User: The target is a bacterial ParB/Sulfiredoxin domain-containing protein.

Target sequence: MKPPLRRIHSDQTLEAGSNGVALEYWRKQPTDDIVNSLQPGQPEPLTVTSDGRILNGNTRIKVLEERGFDVNSLPREVLP

Starting nanobody, numbered sequentially along the chain: EVQLVESGGGLVQAGGSLRLSCVASGIDVEESLLAWYRQPPGNERDWVATIYDTYLDYADSVKGRFTVSRDNAKNTLYLQMNSLEPEDTATYYCWDVDDDIWGQGTLVTVSS

This is the structural model for those sequences.
């Protein structure tokens, strides 16, 4: 049983500064492309701690959540 | 009680280098999920880097110029900043993610 994903970057953090540029980019991408980019084996996979904290993928997960996607179903690369 | 204290900020010319320190108490930096953030004057805080165990990740704007490291014996997190640009001017904070504890920040000013 996997714990729920937990973003470590707030909405305010992701919407501002250089993170806001990345958020703008991902908001323009099709859902399938975002999901594919997060898969294990990709250059920037969804990477989490064992209790579900997101180390890599915070911006992409935020976009998927905005779209109503079930992000907790996604495969993860889990660090110890 | 968890406490984080940043230091090492100052005035530096563009192209220069600084090393920031974040001394921790109440946690072990070796086992903690920690981050560096910065707040440019008049702007929101912006993520710089994350460290957890052996995992390191950096904002695109600082990759190749900034490096995070730890000295576990001193319970200290470092941010080595090279090739500084005026756009790096900000107050830099370390953050204990799980405890939601921030340091008081250290100011870095990069002059052209």
């Amino acid at each position: 049983m996997k714990p729920p994903l937990r973003r470590i970057h707030s909405d305010q953090t992701l919407e501002a500064g250089s993170n806001g540029v990345a958020l703008e980019y991902w908001r323009k991408q099709p859902t399938d492309d975002i999901v594919n980019s997060l898969q294990p084996g990709q250059p920037e996979p969804l990477t989490v701690t064992s209790d579900g904290r997101i180390l890599n993928g915070n911006t992409r997960i935020k976009v998927l959540e905005e779209r109503g996607f079930d992000v907790n179903s996604l495969p993860r690369e889990v660090l110890p | 009680e968890v406490q984080l204290v940043e230091s090492g900020g100052g005035l530096v010319q563009a192209g220069g280098s600084l090393r920031l320190s974040c001394v921790a108490s109440g946690i072990d930096v070796e086992e903690s999920l920690l981050a560096w953030y910065r707040q440019p004057p008049g702007n929101e805080r912006d993520w710089v880097a994350t460290i957890y165990d052996t995992y390191l990740d950096y904002a695109d704007s600082v990759k190749g110029r900034f490096t995070v490291s730890r000295d576990n014996a001193k319970n200290t997190l470092y941010l080595q900043m090279n090739s500084l640009e005026p756009e790096d001017t900000a107050t830099y904070y370390c953050w204990d993610v799980d405890d939601d504890i921030w340091g008081q920040g250290t100011l870095v000013t990069v002059s052209s």

Advisor: All the structures and outcomes that follow are computed rather than measured.

User: How does predicted binding shift, if at all, with L33F, Y52R and Y55N together?

Advisor: It is predicted to shift downward, so the starting design remains the incumbent, the best so far. There, L33 in CDR1 rests against the target's I8, R53 and L55. In CDR2, Y52 lies against target T49 and L55, while Y55 meets target T47, L55 and L79 and hydrogen-bonds to the L55 backbone. The variant has no reliable pose. Crowding or polar groups on this largely nonpolar patch could be responsible, but no swap can be singled out.

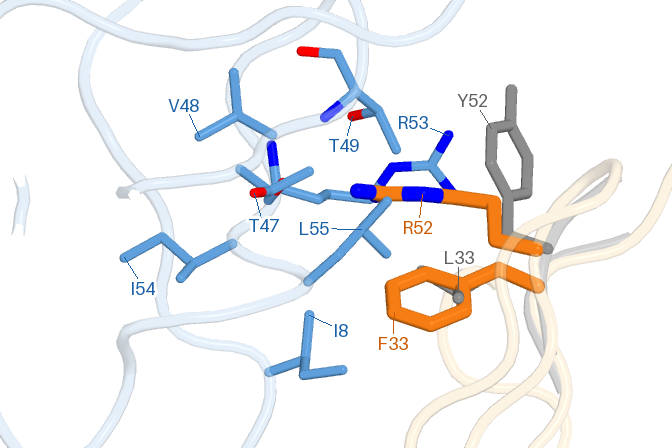
Y52R and L33F are overlaid on the earlier pose near target I8, T49, R53 and L55, with old side chains gray, new ones orange and target residues blue. Here and below, any dashes link polar atoms that lie close in one sampled model; the discussion ignores those that don't recur across predictions.

User: Is the variant with D53Y, T54R and Y55F a poorer binder than the incumbent?

Advisor: No, it is predicted to be a better binder, and it becomes the incumbent. Within CDR2, D53 only grazes the target's P80, whereas Y53 packs against it. Neither T54 nor R54 makes a lasting contact. F55 keeps target L55 but gives up the backbone hydrogen bond and the contacts with T47 and L79.

Elsewhere, the binder's Y52 gains target L79, and its Y37 leaves target H9 and T13. Its D98 stops packing against target R53, though their salt bridge remains, and sits near target D51. A ring against proline is a plausible gain, but the three swaps share the credit.

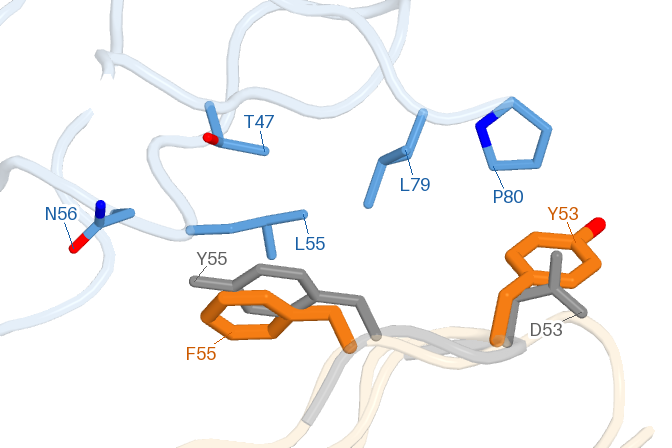
Y55F and D53Y are shown with target T47, L55, N56, L79 and P80.

User: Is binding lost with Y52D?

Advisor: Yes, predicted binding declines sharply. The incumbent's Y52 spans the target's T49, L55, L79 and P80, and with aspartate there is no dependable pose. A short, charged side chain probably cannot cover that surface and is costly to strip of water.

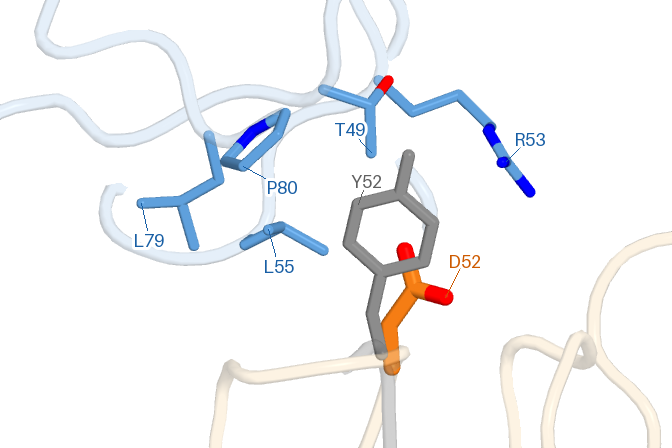
Y52D is shown with target T49, R53, L55, L79 and P80.

User: Briefly: D98K and binding?

Advisor: It greatly impairs predicted binding. D98 in CDR3 forms a salt bridge with the target's R53 while lying close to the like-charged target D51. Lysine might suit D51, but the variant finds no convincing pose. That suggests the attraction to R53 matters more than the repulsion from D51.

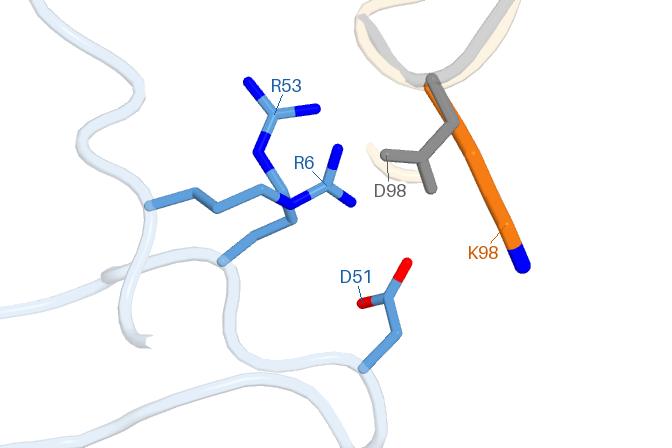
D98K is overlaid on the earlier pose beside target R6, D51 and R53.

User: Can you tell me how binding shifts, if at all, with Y53L?

Advisor: The prediction shifts downward. Both tyrosine and leucine pack against the target's P80, so the contact itself survives. The difference may lie in its quality, since a flat aromatic face fits against a proline ring better than a branched side chain does.

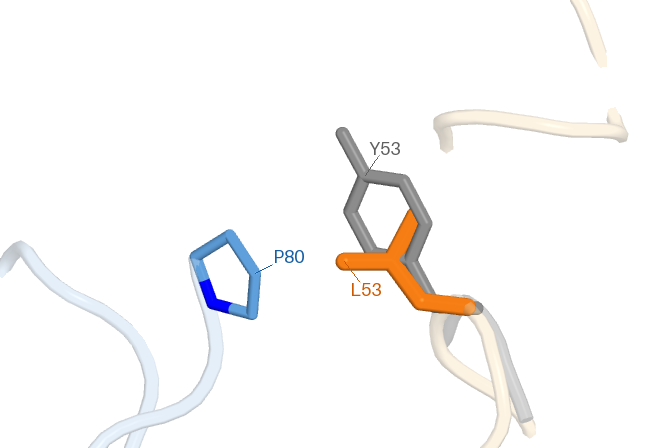
Y53L is shown beside target P80.

User: Does combining Y53L, F55Y and D98P give a poorer binder than the incumbent?

Advisor: Yes, a much poorer one in the prediction, with no trustworthy pose. The swaps alter the binder's contacts with target P80, L55 and R53, respectively. Y53L alone costs less, so the other two probably add to the damage. Proline cannot form a salt bridge and restricts the loop's backbone, but its effect cannot be separated from that of F55Y.

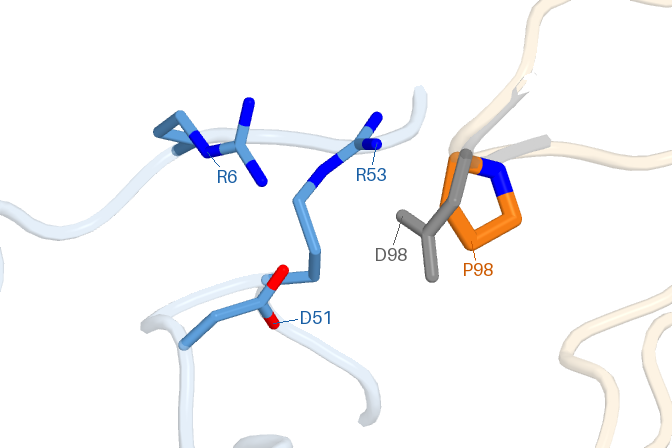
D98P is overlaid on the earlier pose near target R6, D51 and R53.

User: Is binding lost with Y52F, V97L and D98T?

Advisor: Yes, modelled binding falls steeply, and the pose becomes uncertain. Y52F removes the hydroxyl from the ring covering target T49, L55, L79 and P80. V97L enlarges a CDR3 side chain resting on target I8, and D98T removes the charge that pairs with target R53. Losing that salt bridge would fit the D98K result, but this variant cannot show whether phenylalanine alone is tolerated at 52.

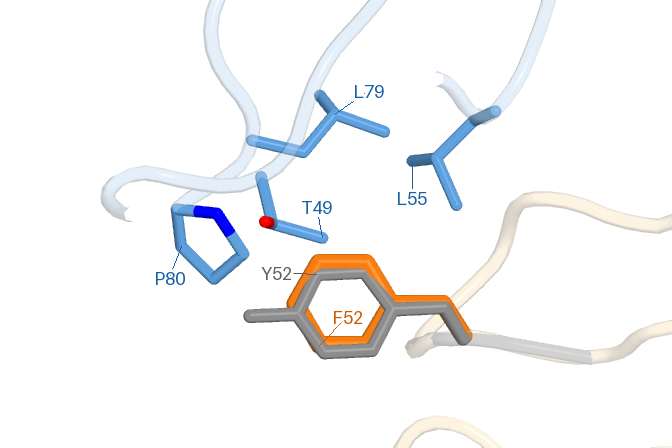
Y52F is overlaid on the earlier pose with target T49, L55, L79 and P80.

User: In short, what does L33Y do to binding?

Advisor: It severely weakens predicted binding. The incumbent's L33 nestles against the target's R53 and L55, and with tyrosine no clear binding position emerges. The space may be too tight for a ring, which would also fit the earlier variant containing L33F.

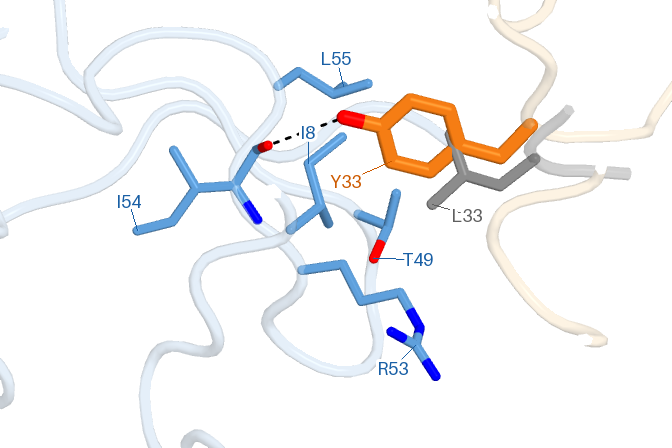
L33Y is shown with target I8, T49, R53, I54 and L55.

User: Which way does binding move, if at all, with F55I?

Advisor: It moves far downward in the prediction. The binder's F55 lies against the target's L55, and the isoleucine variant has no reliable pose. Both side chains are hydrophobic, so shape is the likely issue: isoleucine branches near the backbone and lacks the ring's reach and flat face.

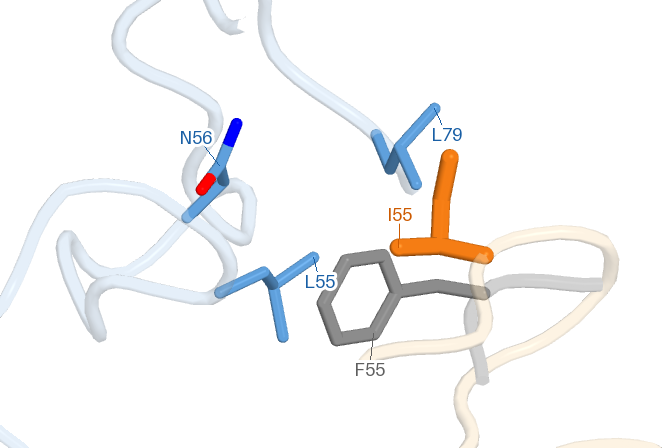
F55I is shown with target L55, N56 and L79.

User: Is the T50N variant a poorer binder than the incumbent?

Advisor: Yes, it is predicted to be poorer. T50 in CDR2 only brushes the target's I8 and H9, while N50 packs against I8 and hydrogen-bonds to H9. The binder's L33 also regains target I8, its Y37 regains target H9 and T13, and its D98 is no longer close to target D51. These changes all look favorable, so the contacts do not explain the decline.

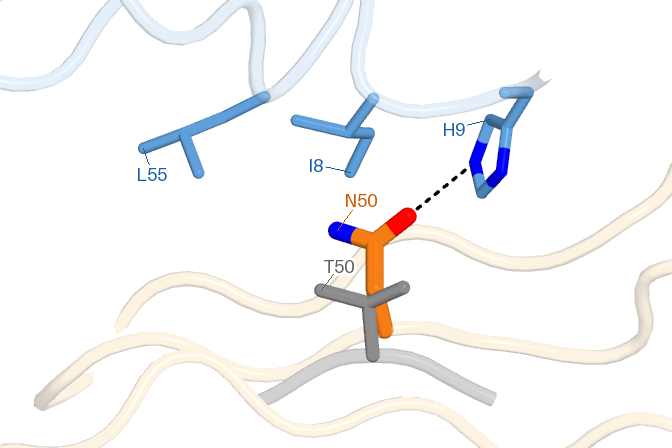
T50N is shown with target I8, H9 and L55.

User: Does F55M cost any binding?

Advisor: Yes, predicted binding drops heavily. With methionine replacing the ring that meets the target's L55, no dependable pose remains. Methionine is long and nonpolar, but flexible. Together with F55I, this suggests that the position needs a rigid aromatic surface.

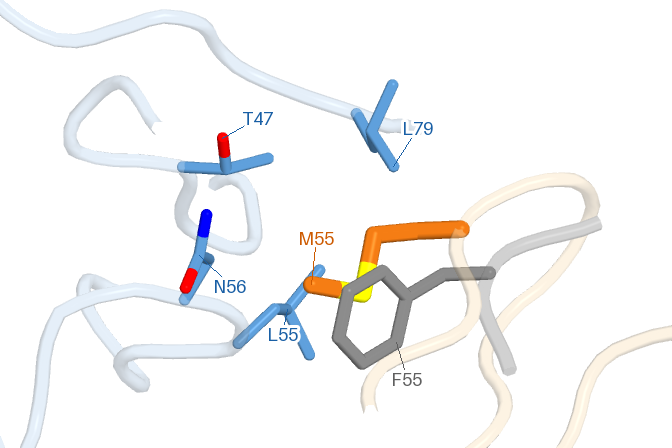
F55M is shown with target T47, L55, N56 and L79.

User: Briefly: T50L, Y52H and D98R together, and binding?

Advisor: They strongly impair predicted binding and leave the pose unresolved. T50L adds bulk beside target I8 and H9, and Y52H puts a smaller, more polar ring where tyrosine covers target L55 and its neighbors. D98R replaces the partner of target R53 with another positive charge. That reversal echoes D98K, though any of the three could contribute.

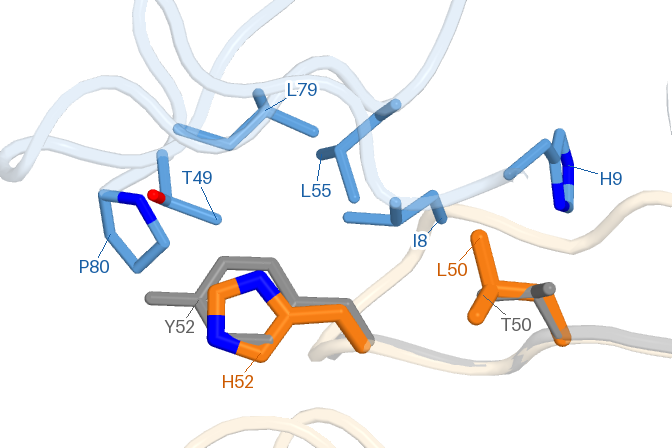
Y52H and T50L are overlaid on the earlier pose with target I8, H9, T49, L55, L79 and P80.

User: How does binding shift, if at all, with V97D?

Advisor: It is predicted to shift upward, and this variant becomes the incumbent. V97 packs against the target's I8, whereas D97 forms salt bridges with the target's R6 and R53. The binder's L33 meanwhile picks up I8, so that residue stays covered. The gain probably comes from placing a negative charge within reach of both arginines.

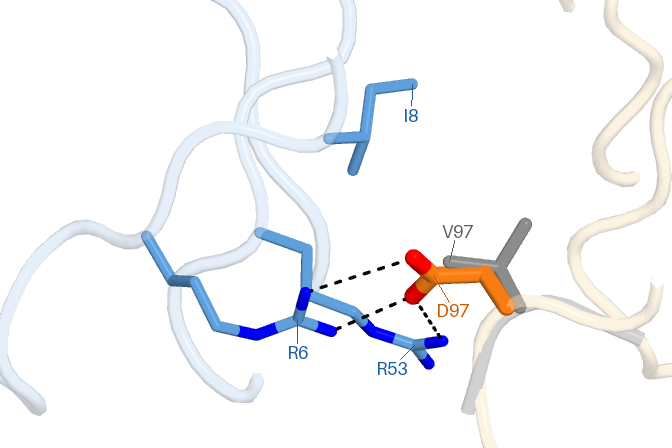
V97D is shown with target R6, I8 and R53.

User: Is the Y52E variant a poorer binder than the incumbent?

Advisor: Yes, far poorer by prediction. In this incumbent, Y52 rests on the target's T49, L55 and P80, and glutamate yields no convincing pose. Its extra length over aspartate does not help. An acid that suits the target's arginines appears badly matched to this uncharged surface.

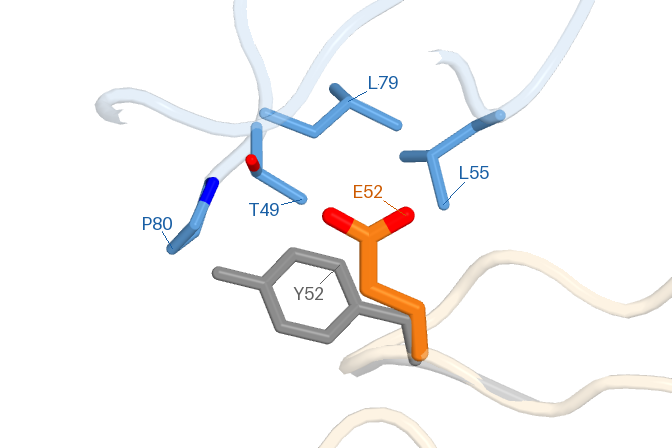
Y52E is shown with target T49, L55, L79 and P80.

User: Is binding lost with D99N?

Advisor: No, predicted binding improves, and the swap is carried into a new incumbent. Neither aspartate nor asparagine at this CDR3 position touches the target consistently, so contacts do not account for the gain. Removing a charge next to the binder's D97 and D98 might ease repulsion within the loop, but that is conjecture.

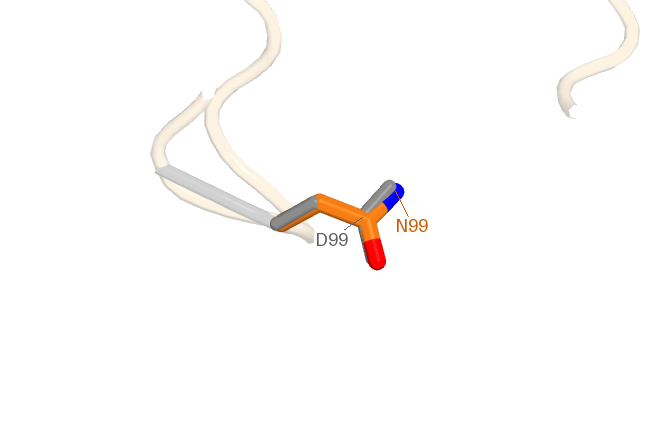
D99N is shown with no target residue close enough to be drawn.

User: In brief, what does R54N do to binding?

Advisor: It markedly impairs predicted binding. The binder's R54 has no persistent contact with the target, yet the asparagine variant has no trustworthy pose. No lost contact explains this. Arginine may act indirectly, through overall charge or the shape of CDR2 between Y53 and F55.

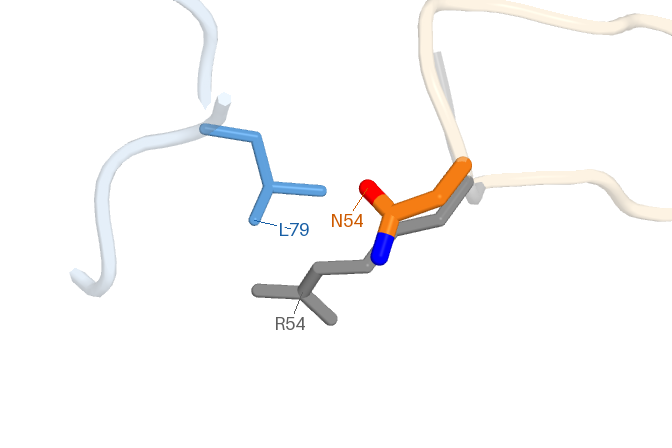
R54N is overlaid on the earlier pose near target L79.

User: Can you tell me whether binding shifts with Y52M?

Advisor: It shifts far downward in the prediction. Y52 reaches the target's T49, L55, L79 and P80, while M52 keeps only T49. The binder's Y53 also loses target P80, and its framework R45 loses a backbone hydrogen bond to target Q12. Methionine is uncharged, so this loss and those with the acids together suggest that the broad ring itself matters, perhaps by seating the surrounding interface.

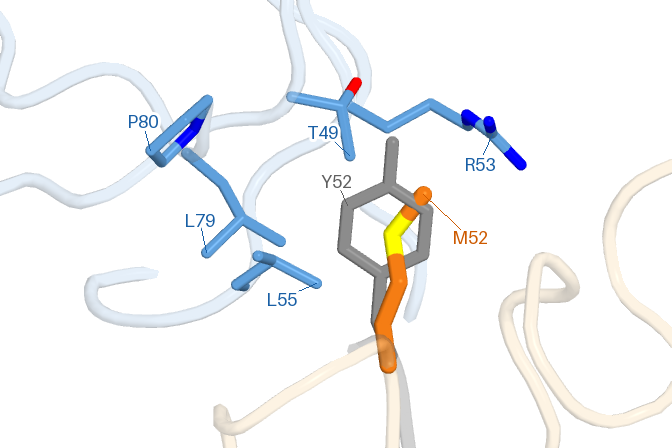
Y52M is shown with target T49, R53, L55, L79 and P80.

User: Is the Y53F variant a poorer binder than the incumbent?

Advisor: No, it is predicted to be about equivalent, and the incumbent keeps Y53. Phenylalanine packs against the target's P80 just as tyrosine does. Given the decline with leucine, the ring seems to be the useful part and the hydroxyl dispensable.

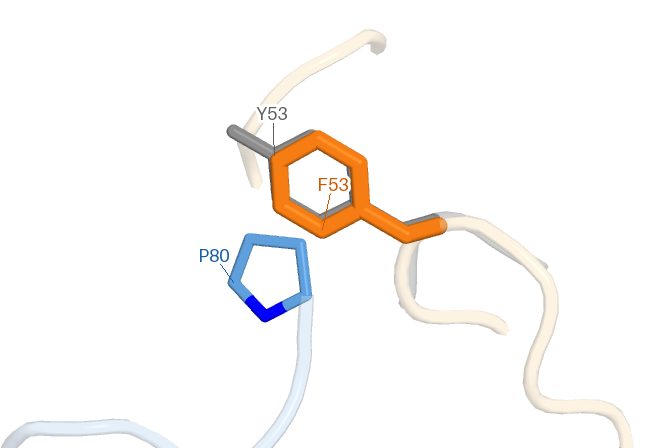
Y53F is shown beside target P80.

User: Which design is best overall?

Advisor: The one carrying D53Y, T54R, Y55F, V97D and D99N. It is predicted to bind far better than the starting design, and its modelled interface is well defined.

Final sequence: EVQLVESGGGLVQAGGSLRLSCVASGIDVEESLLAWYRQPPGNERDWVATIYYRFLDYADSVKGRFTVSRDNAKNTLYLQMNSLEPEDTATYYCWDDDNDIWGQGTLVTVSS

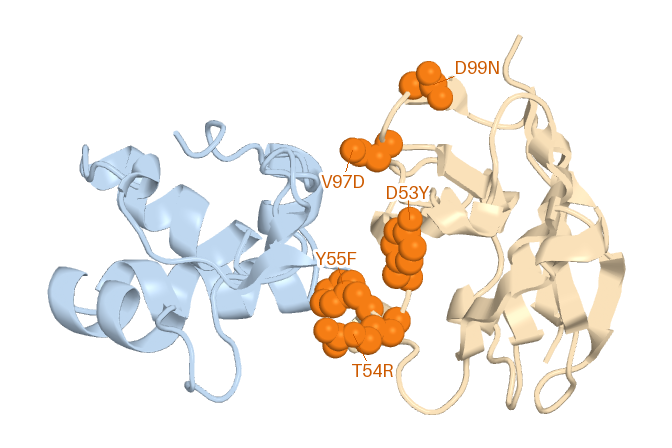
The whole final complex is shown with the target pale blue, the binder pale orange and the side chains that differ from the start as orange spheres.

User: What does this target want from a binder?

Advisor: The predictions favor aromatic rings in CDR2 over the target's largely nonpolar patch. In the final design, Y52 covers target T49, L55, L79 and P80, and F55 meets target L55, N56 and L79. Position 53 takes tyrosine or phenylalanine against target P80. In CDR1, the more compact L33 suits the space by target I8, R53 and L55.

They also favor acids in CDR3, with D97 pairing with target R6 and R53, and D98 with target R53. The binder's T50, R54 and N99 are preferred over the alternatives tried, for reasons the contacts leave unclear. The framework adds E44 and R45 at target Q12, W47 at target H9 and T13, and D60 at target S18, though no swap tests these.

On the binder, the predictions argue against acids or methionine at 52, nonaromatic replacements at 53 or 55, tyrosine at 33, and a positive charge at 98.